A glutamate stands out from the helix at the centre of this site, next to small alanines and nonpolar side chains, with an acidic loop and a glycine-containing loop close by. The target was a metal-binding protein from Alphaproteobacteria, possibly just one domain of it, and the binder was a 116-residue nanobody.

Target sequence: MAAPGVTVFVCVSCRDGGDADMRPGALLLEALRARLTERKLDIAVEPVECLAVCKRPATVAFAGDGKWTYVIGDLDGGVHVDELIDSAQSFAATDNGIVAWKDRPACFKKGVVSRTPPLR

Starting nanobody: EVQLVESGGGLVQAGGSLGLSCSASGLTEIIILMGWYRQAPGKQREFVARIFYDGSTEYADTVKGRFTISRDNAKNTVYLQMNSLKPEDTAVYYCSSIDIKFRRYWGQGTLVTVSS

Predicted starting complex, target first:
Amino acid sequence: MAAPGVTVFVCVSCRDGGDADMRPGALLLEALRARLTERKLDIAVEPVECLAVCKRPATVAFAGDGKWTYVIGDLDGGVHVDELIDSAQSFAATDNGIVAWKDRPACFKKGVVSRTPPLR
Amino acid sequence: EVQLVESGGGLVQAGGSLGLSCSASGLTEIIILMGWYRQAPGKQREFVARIFYDGSTEYADTVKGRFTISRDNAKNTVYLQMNSLKPEDTAVYYCSSIDIKFRRYWGQGTLVTVSS
């Protein structure tokens, strides 16, 4: 089985003061899965307990074998779902995870918290 | 205008069964989560059950094994089958949904009374 060009890790543990039994990352995960199914896209999306960016929820990370890892915060599931999917597709299409600035939607610009080089 | 309308509430004897339904109308976006909450007199509203877009479900511990949530996506309708009802299940039951834009909607509620 070929490795996916991107895995989108969604932080499901941070709170924003909303519904006590649903967190913004948990809702974002479901929204991403629903929209990916509707658009017939095969992008790996997985929950993660924490990305250590609790002051800027919701947060995700883009990761891929041999690629720079990006952490993105300040995601609003009601606004950014399609931009996030587009960003993940652009990331997947790169060899090294670095998407040209002109190809980044808004969520993948000022919302970027960090980027980390690949292990190899 | 999005509207959630519950039906199926009523009076039932302990040990009995009751089915609730909730129909959504006026939707402009995909519903990613539908669920049921309940509020007994003098208590805070509590989660009962939810069903996700992919059909997976979650239940409050107090209702596991007795209640079943299901969804008819074509009708934008969610159902709650309540079996082995106890007097502690007496509450106003509220339908809730969340669309892909993270807007939450609530129904007006339907009263379920379980007599001993």

All structures and changes in binding described here were predicted by computation, and none was confirmed by measurement. Numbering runs sequentially along each chain and follows no antibody scheme. Each round made one substitution in the working design, meaning the best binder up to that point, and was judged against it.

Round 1 tried I32A in CDR1, where the binder's isoleucine rested against target A31. The substitution made predicted binding much weaker and was dropped. The variant had no reliable bound pose. An alanine on the target offers little surface, so the binder probably had to supply the bulk that closed the gap.

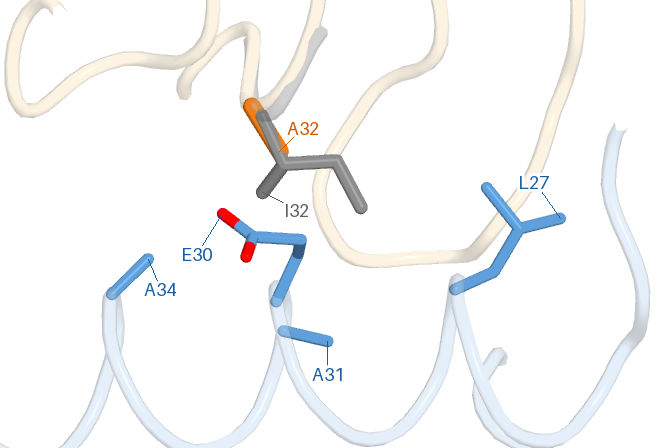
I32A laid onto the earlier design's pose near target L27, E30, A31 and A34, with the old side chain gray, the new one orange and target residues blue. The close-ups each come from a single predicted structure, whose polar contacts are dashed; the text follows the consensus of the predictions, so the two can differ.

Round 2 made I100T in CDR3, replacing an isoleucine that lay against target A31 and R35. With threonine there, modelled binding appeared greatly diminished, and I100 stayed. Again, no dependable pose emerged. Threonine keeps the branched shape but is shorter and polar, which likely suited neither the alanine nor the hydrocarbon stem of the arginine.

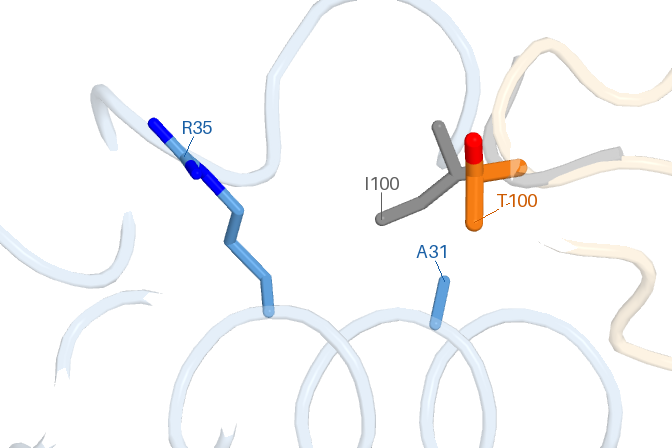
I100T with target A31 and R35.

Round 3 tested R50S in CDR2. The binder's arginine formed a salt bridge with target D21 and leaned on M22. The serine variant was predicted to bind far less readily and was set aside. Its placement on the target was uncertain. Serine gave up both charge and reach, and either loss could have been responsible.

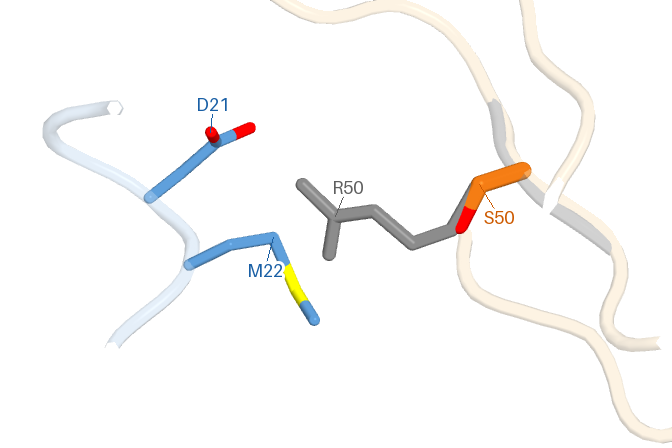
R50S laid onto the earlier design's pose, with target D21 and M22.

Round 4 introduced K101N at a CDR3 position that only grazed target G78. This left computed binding essentially unchanged, so the working design kept its lysine. The asparagine brushed target R35 and G78, suggesting a peripheral position where the charge mattered little.

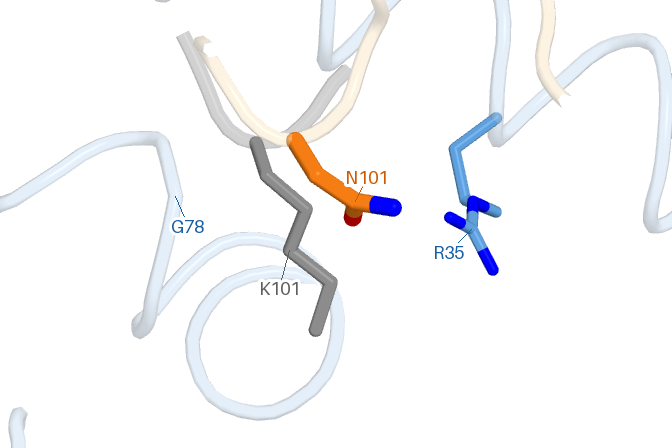
K101N with target R35 and G78.

Round 5 was F102Y, also in CDR3, where phenylalanine packed against target L27, L28 and G77. The substitution made predicted binding stronger and entered the working design. Tyrosine touched target L27, G77 and G78 and hydrogen-bonded to the backbone of L28. Elsewhere, binder Y37 lost its hydrogen bond to target D19, and binder F47 left target D21. A better fit between the helix and the glycine loop may explain the gain, though the hydrogen bond's own share was unclear.

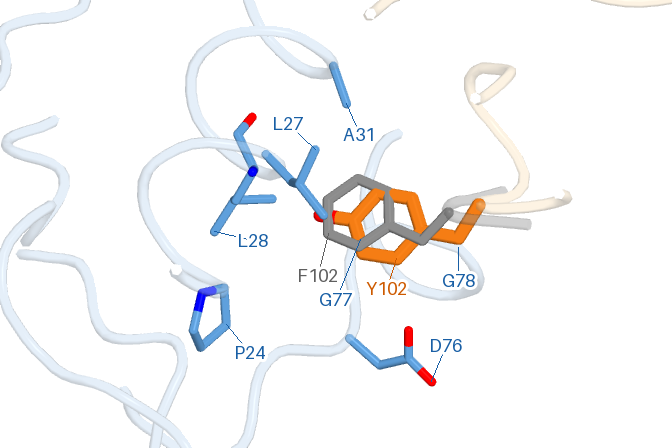
F102Y among target P24, L27, L28, A31, D76, G77 and G78.

Round 6 tried D54Y in CDR2. In the updated model, the binder's aspartate made a salt bridge with target R33 and a backbone hydrogen bond to E30, but also pressed against that glutamate's like charge. With tyrosine, predicted binding appeared diminished, and the substitution was discarded. The new residue kept the backbone bond, packed on target E30 and R33, and hydrogen-bonded to T37 and the R33 backbone. Binder L33 gained contact with target M22 and L27, but binder Y37 and R50 lost their polar bonds to target D21. Accommodating the large ring may have shifted the binder at a net cost.

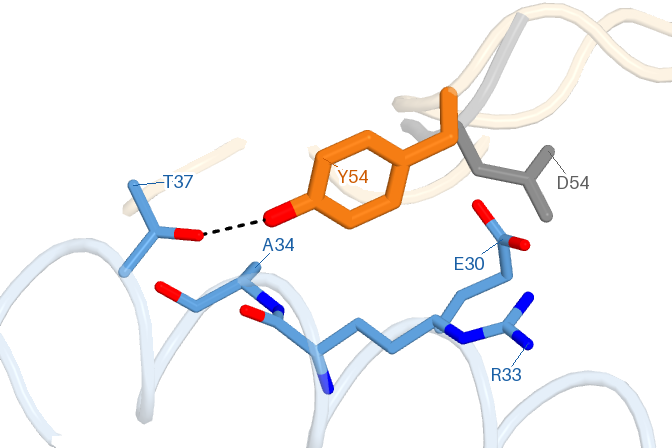
D54Y with target E30, R33, A34 and T37.

Round 7 made I32V, at a binder isoleucine that now touched target E30 as well as A31. The variant was expected to bind far less readily, so I32 remained. No convincing pose was found. Together with the alanine result, this suggested that the full length of isoleucine was needed, since valine is only one carbon smaller.

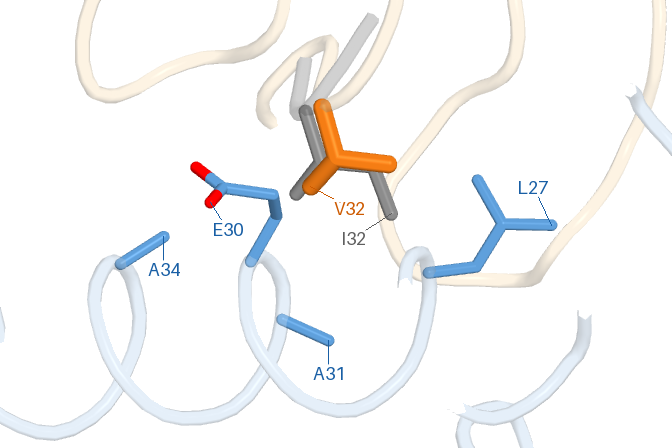
I32V with target L27, E30, A31 and A34.

Round 8 tested F52G in CDR2, removing a ring that lay on target M22 and E30. This strengthened computed binding and was carried forward. The glycine hardly reached target E30, but its neighbours rearranged. Binder L33 took up contact with target M22 and E30, binder I32 moved from target E30 to A34, and binder Y53 and D54 gave up their backbone bonds to that glutamate. The ring had plausibly been keeping CDR1 from settling against the helix.

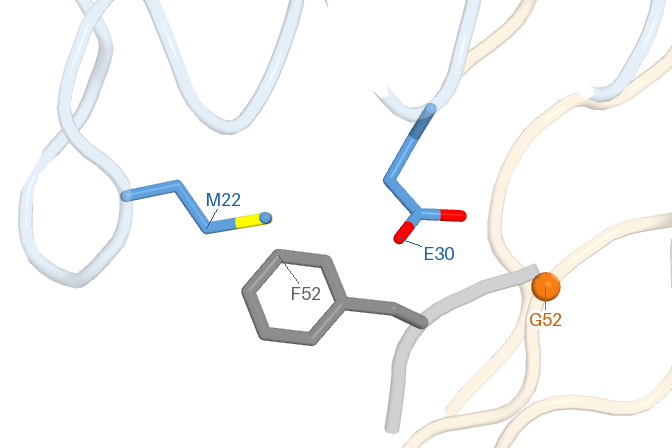
F52G with target M22 and E30.

Round 9 introduced I30V in CDR1, where isoleucine sat against target A34 and E38. The substitution made predicted binding weaker and was not kept. Valine lost target A34 and only skimmed E38, so it was probably too short to cover this end of the helix.

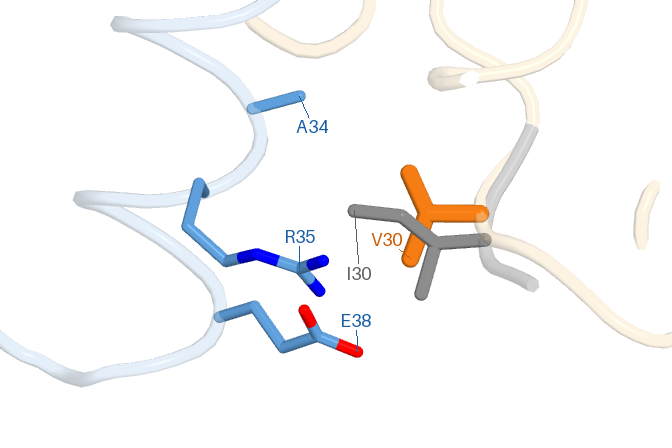
I30V with target A34, R35 and E38.

Round 10 was D54V. By then, the binder aspartate's only notable interaction was its proximity to the like charge of target E30. With valine, modelled binding appeared enhanced, and the substitution joined the working design. Valine packed on target R33 and T37, and binder S56 gained a hydrogen bond to target E30, while binder Y53 lost touch with target E38. The likely benefit was relief of repulsion combined with compact packing. Tyrosine had also removed the charge, though while binder F52 was still present, so neutrality alone did not seem sufficient.

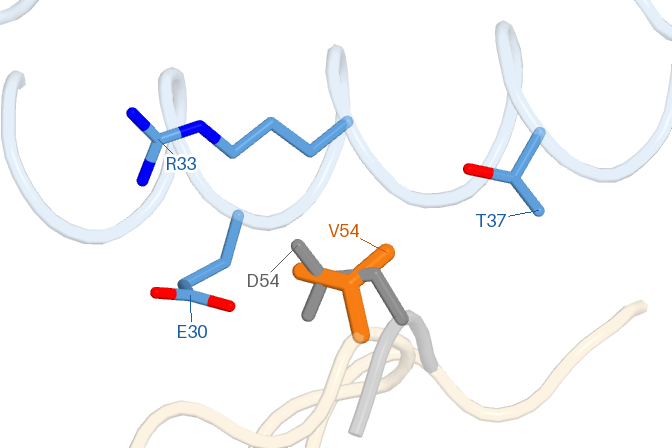
D54V with target E30, R33 and T37.

Round 11 tried I30F, at the binder isoleucine resting on target A34 and E38. The variant was predicted to bind much less readily and was dropped. Phenylalanine touched the same residues, but binder I100 lost its contact with target R35. The ring may have propped the binder away from the helix, which would make this position sensitive to extra bulk as well as to shortening.

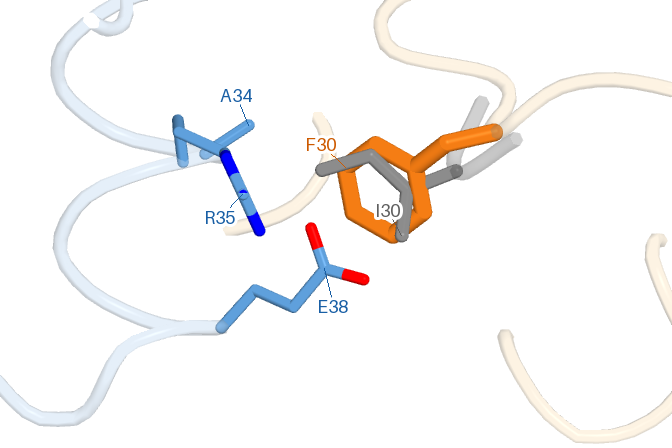
I30F with target A34, R35 and E38.

Round 12 made V54G, removing the binder side chain that lay on target R33 and T37. This weakened computed binding, and valine stayed. The backbones of binder G54 and Y53 bonded to target E30, while binder I32 slid from target A34 to E30 and binder L33 lost the glutamate. Glycine is uncharged too, so valine's packing, and perhaps its restraint of the loop, apparently contributed in its own right.

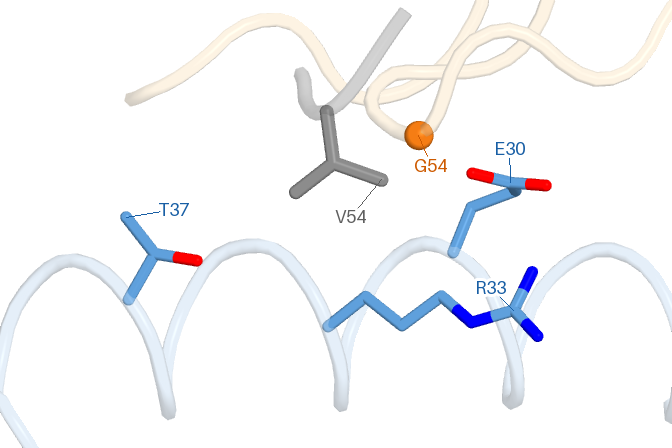
V54G with target E30, R33 and T37.

Round 13 tested E29G in CDR1, where the binder's glutamate just brushed target R35. The substitution made predicted binding weaker and was left out. Glycine had no lasting contact. Binder I100 lost target R35, although binder I98 gained target L27. The glutamate may have offered a loose attraction to the arginine, or glycine may have made the loop too flexible.

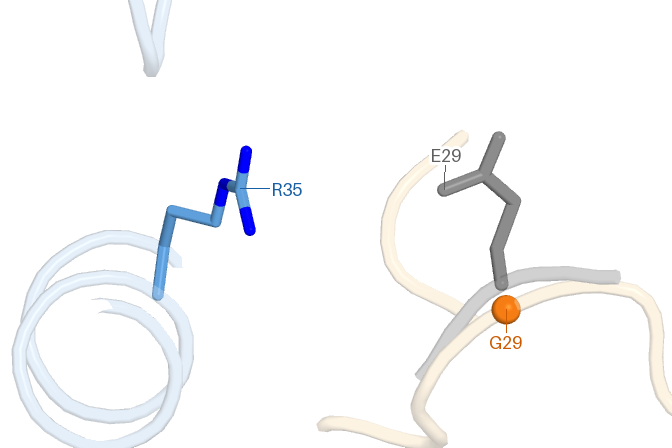
E29G with target R35.

Round 14 introduced Y102L. The binder's tyrosine touched target L27, G77 and G78 and bonded to the L28 backbone. With leucine, predicted binding appeared about the same, and the working design retained tyrosine. Leucine kept the packing without the hydrogen bond, and binder I32 added contact with target E30. Filling this space therefore seemed to matter more than having a ring or a hydroxyl.

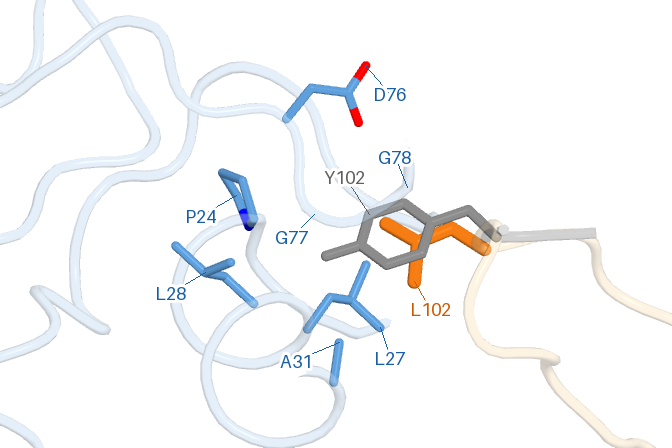
Y102L among target P24, L27, L28, A31, D76, G77 and G78.

Round 15 was G52K, at the binder glycine that hardly reached target E30. The variant was expected to bind far less readily, so glycine remained. Lysine packed against the glutamate without forming a salt bridge. Binder L33 and S56 lost their contacts with target E30, and binder I32 lost target A34. Like phenylalanine, lysine probably occupied room that its neighbours used better, despite its complementary charge.

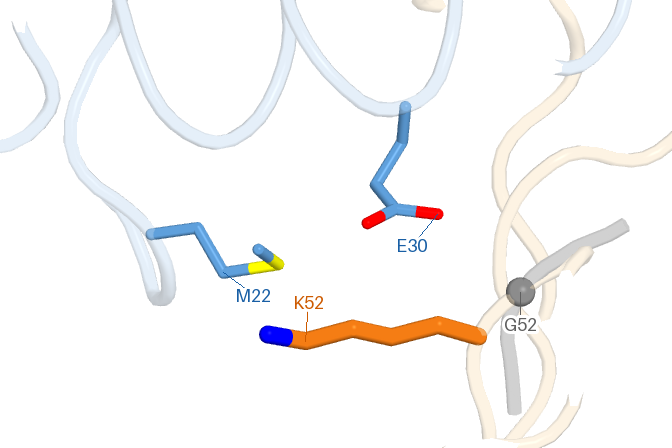
G52K with target M22 and E30.

Round 16 tried I100Y, where the binder's isoleucine now packed on target R35. This greatly weakened computed binding and was discarded. Tyrosine kept target R35 and reached V81, and binder Y102 gained a hydrogen bond to the backbone of target L27. These contacts did not explain the decline. Given the threonine result, a preference for a medium-sized aliphatic side chain was a reasonable inference.

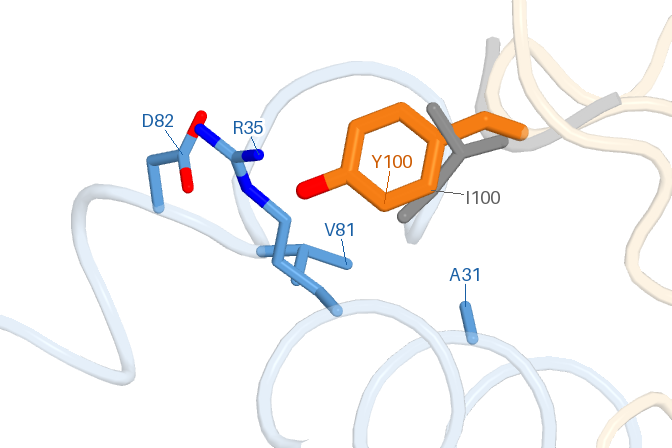
I100Y with target A31, R35, V81 and D82.

Round 17 made Y53R in CDR2, replacing a ring that covered target A34 and T37. The substitution made predicted binding much weaker and was not adopted. The variant could not be placed with confidence. A flexible, charged side chain was probably a poor cover for this small uncharged patch, even with target E38 nearby.

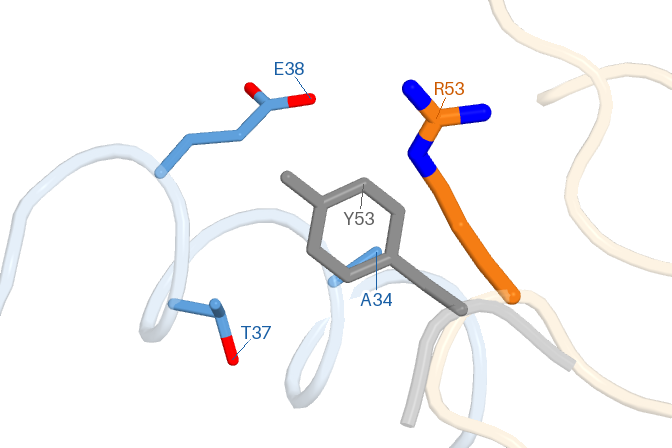
Y53R with target A34, T37 and E38.

Round 18 tested Y53N, at the same binder tyrosine over target A34 and T37. With asparagine, modelled binding appeared greatly diminished, and tyrosine stayed. The new residue touched target A34 and made a backbone bond to E30 but missed T37, while binder I32 shifted from target A34 to E30. Both replacements suggested that the broad face of the ring was what suited this stretch of helix.

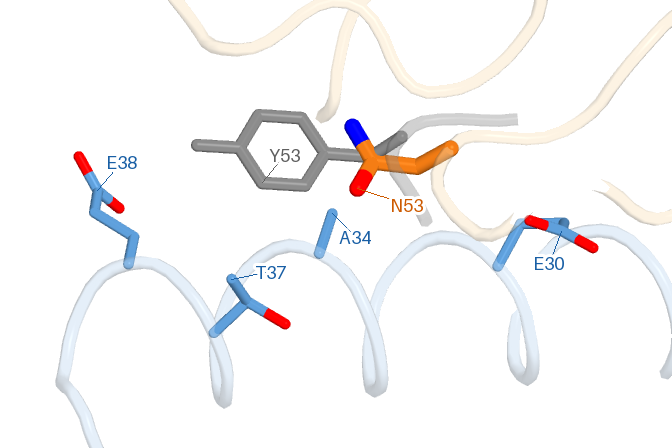
Y53N with target E30, A34, T37 and E38.

The best design overall carried F52G, D54V and F102Y. It was predicted to bind far better than the starting nanobody, although confidence in its modelled interface was only moderate.

Final nanobody: EVQLVESGGGLVQAGGSLGLSCSASGLTEIIILMGWYRQAPGKQREFVARIGYVGSTEYADTVKGRFTISRDNAKNTVYLQMNSLKPEDTAVYYCSSIDIKYRRYWGQGTLVTVSS

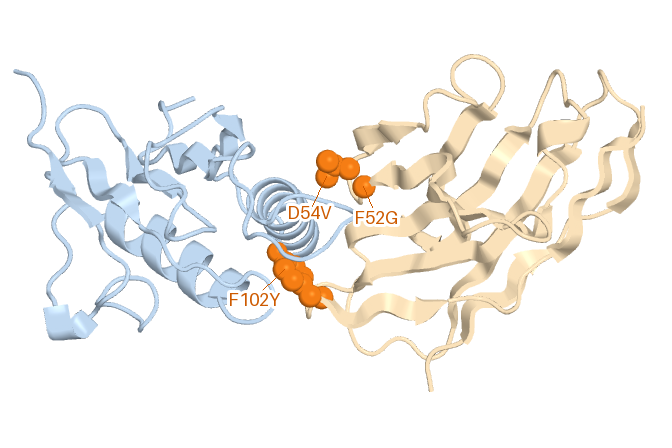
The final complex, with the target pale blue, the binder pale orange and side chains that differ from the start as orange spheres.

Taken together, the predictions favored closely fitted packing along the target helix. That meant binder isoleucines at 30 against target A34 and E38, at 32 against A31 and A34, and at 100 against R35, with the ring of binder Y53 over target A34 and T37. Binder position 54 did best with a compact valine on target R33 and T37, and position 102 accepted tyrosine or leucine between target L27 and the G77–G78 loop.

Around target E30, the predictions favored leaving room, with glycine at binder position 52 and binder L33 and S56 making the contacts. At the acidic loop, the final model had binder Y37 and R104 bonding to target D21. Binder R50, which lay on target M22, was worth keeping, as was binder E29 near target R35.

The things to avoid, on these predictions, were shortening the binder's interface isoleucines, putting rings at 30, 54 or 100, filling position 52 with a large side chain, trading Y53 for a polar or charged nonaromatic residue, and leaving an acid at 54 beside target E30.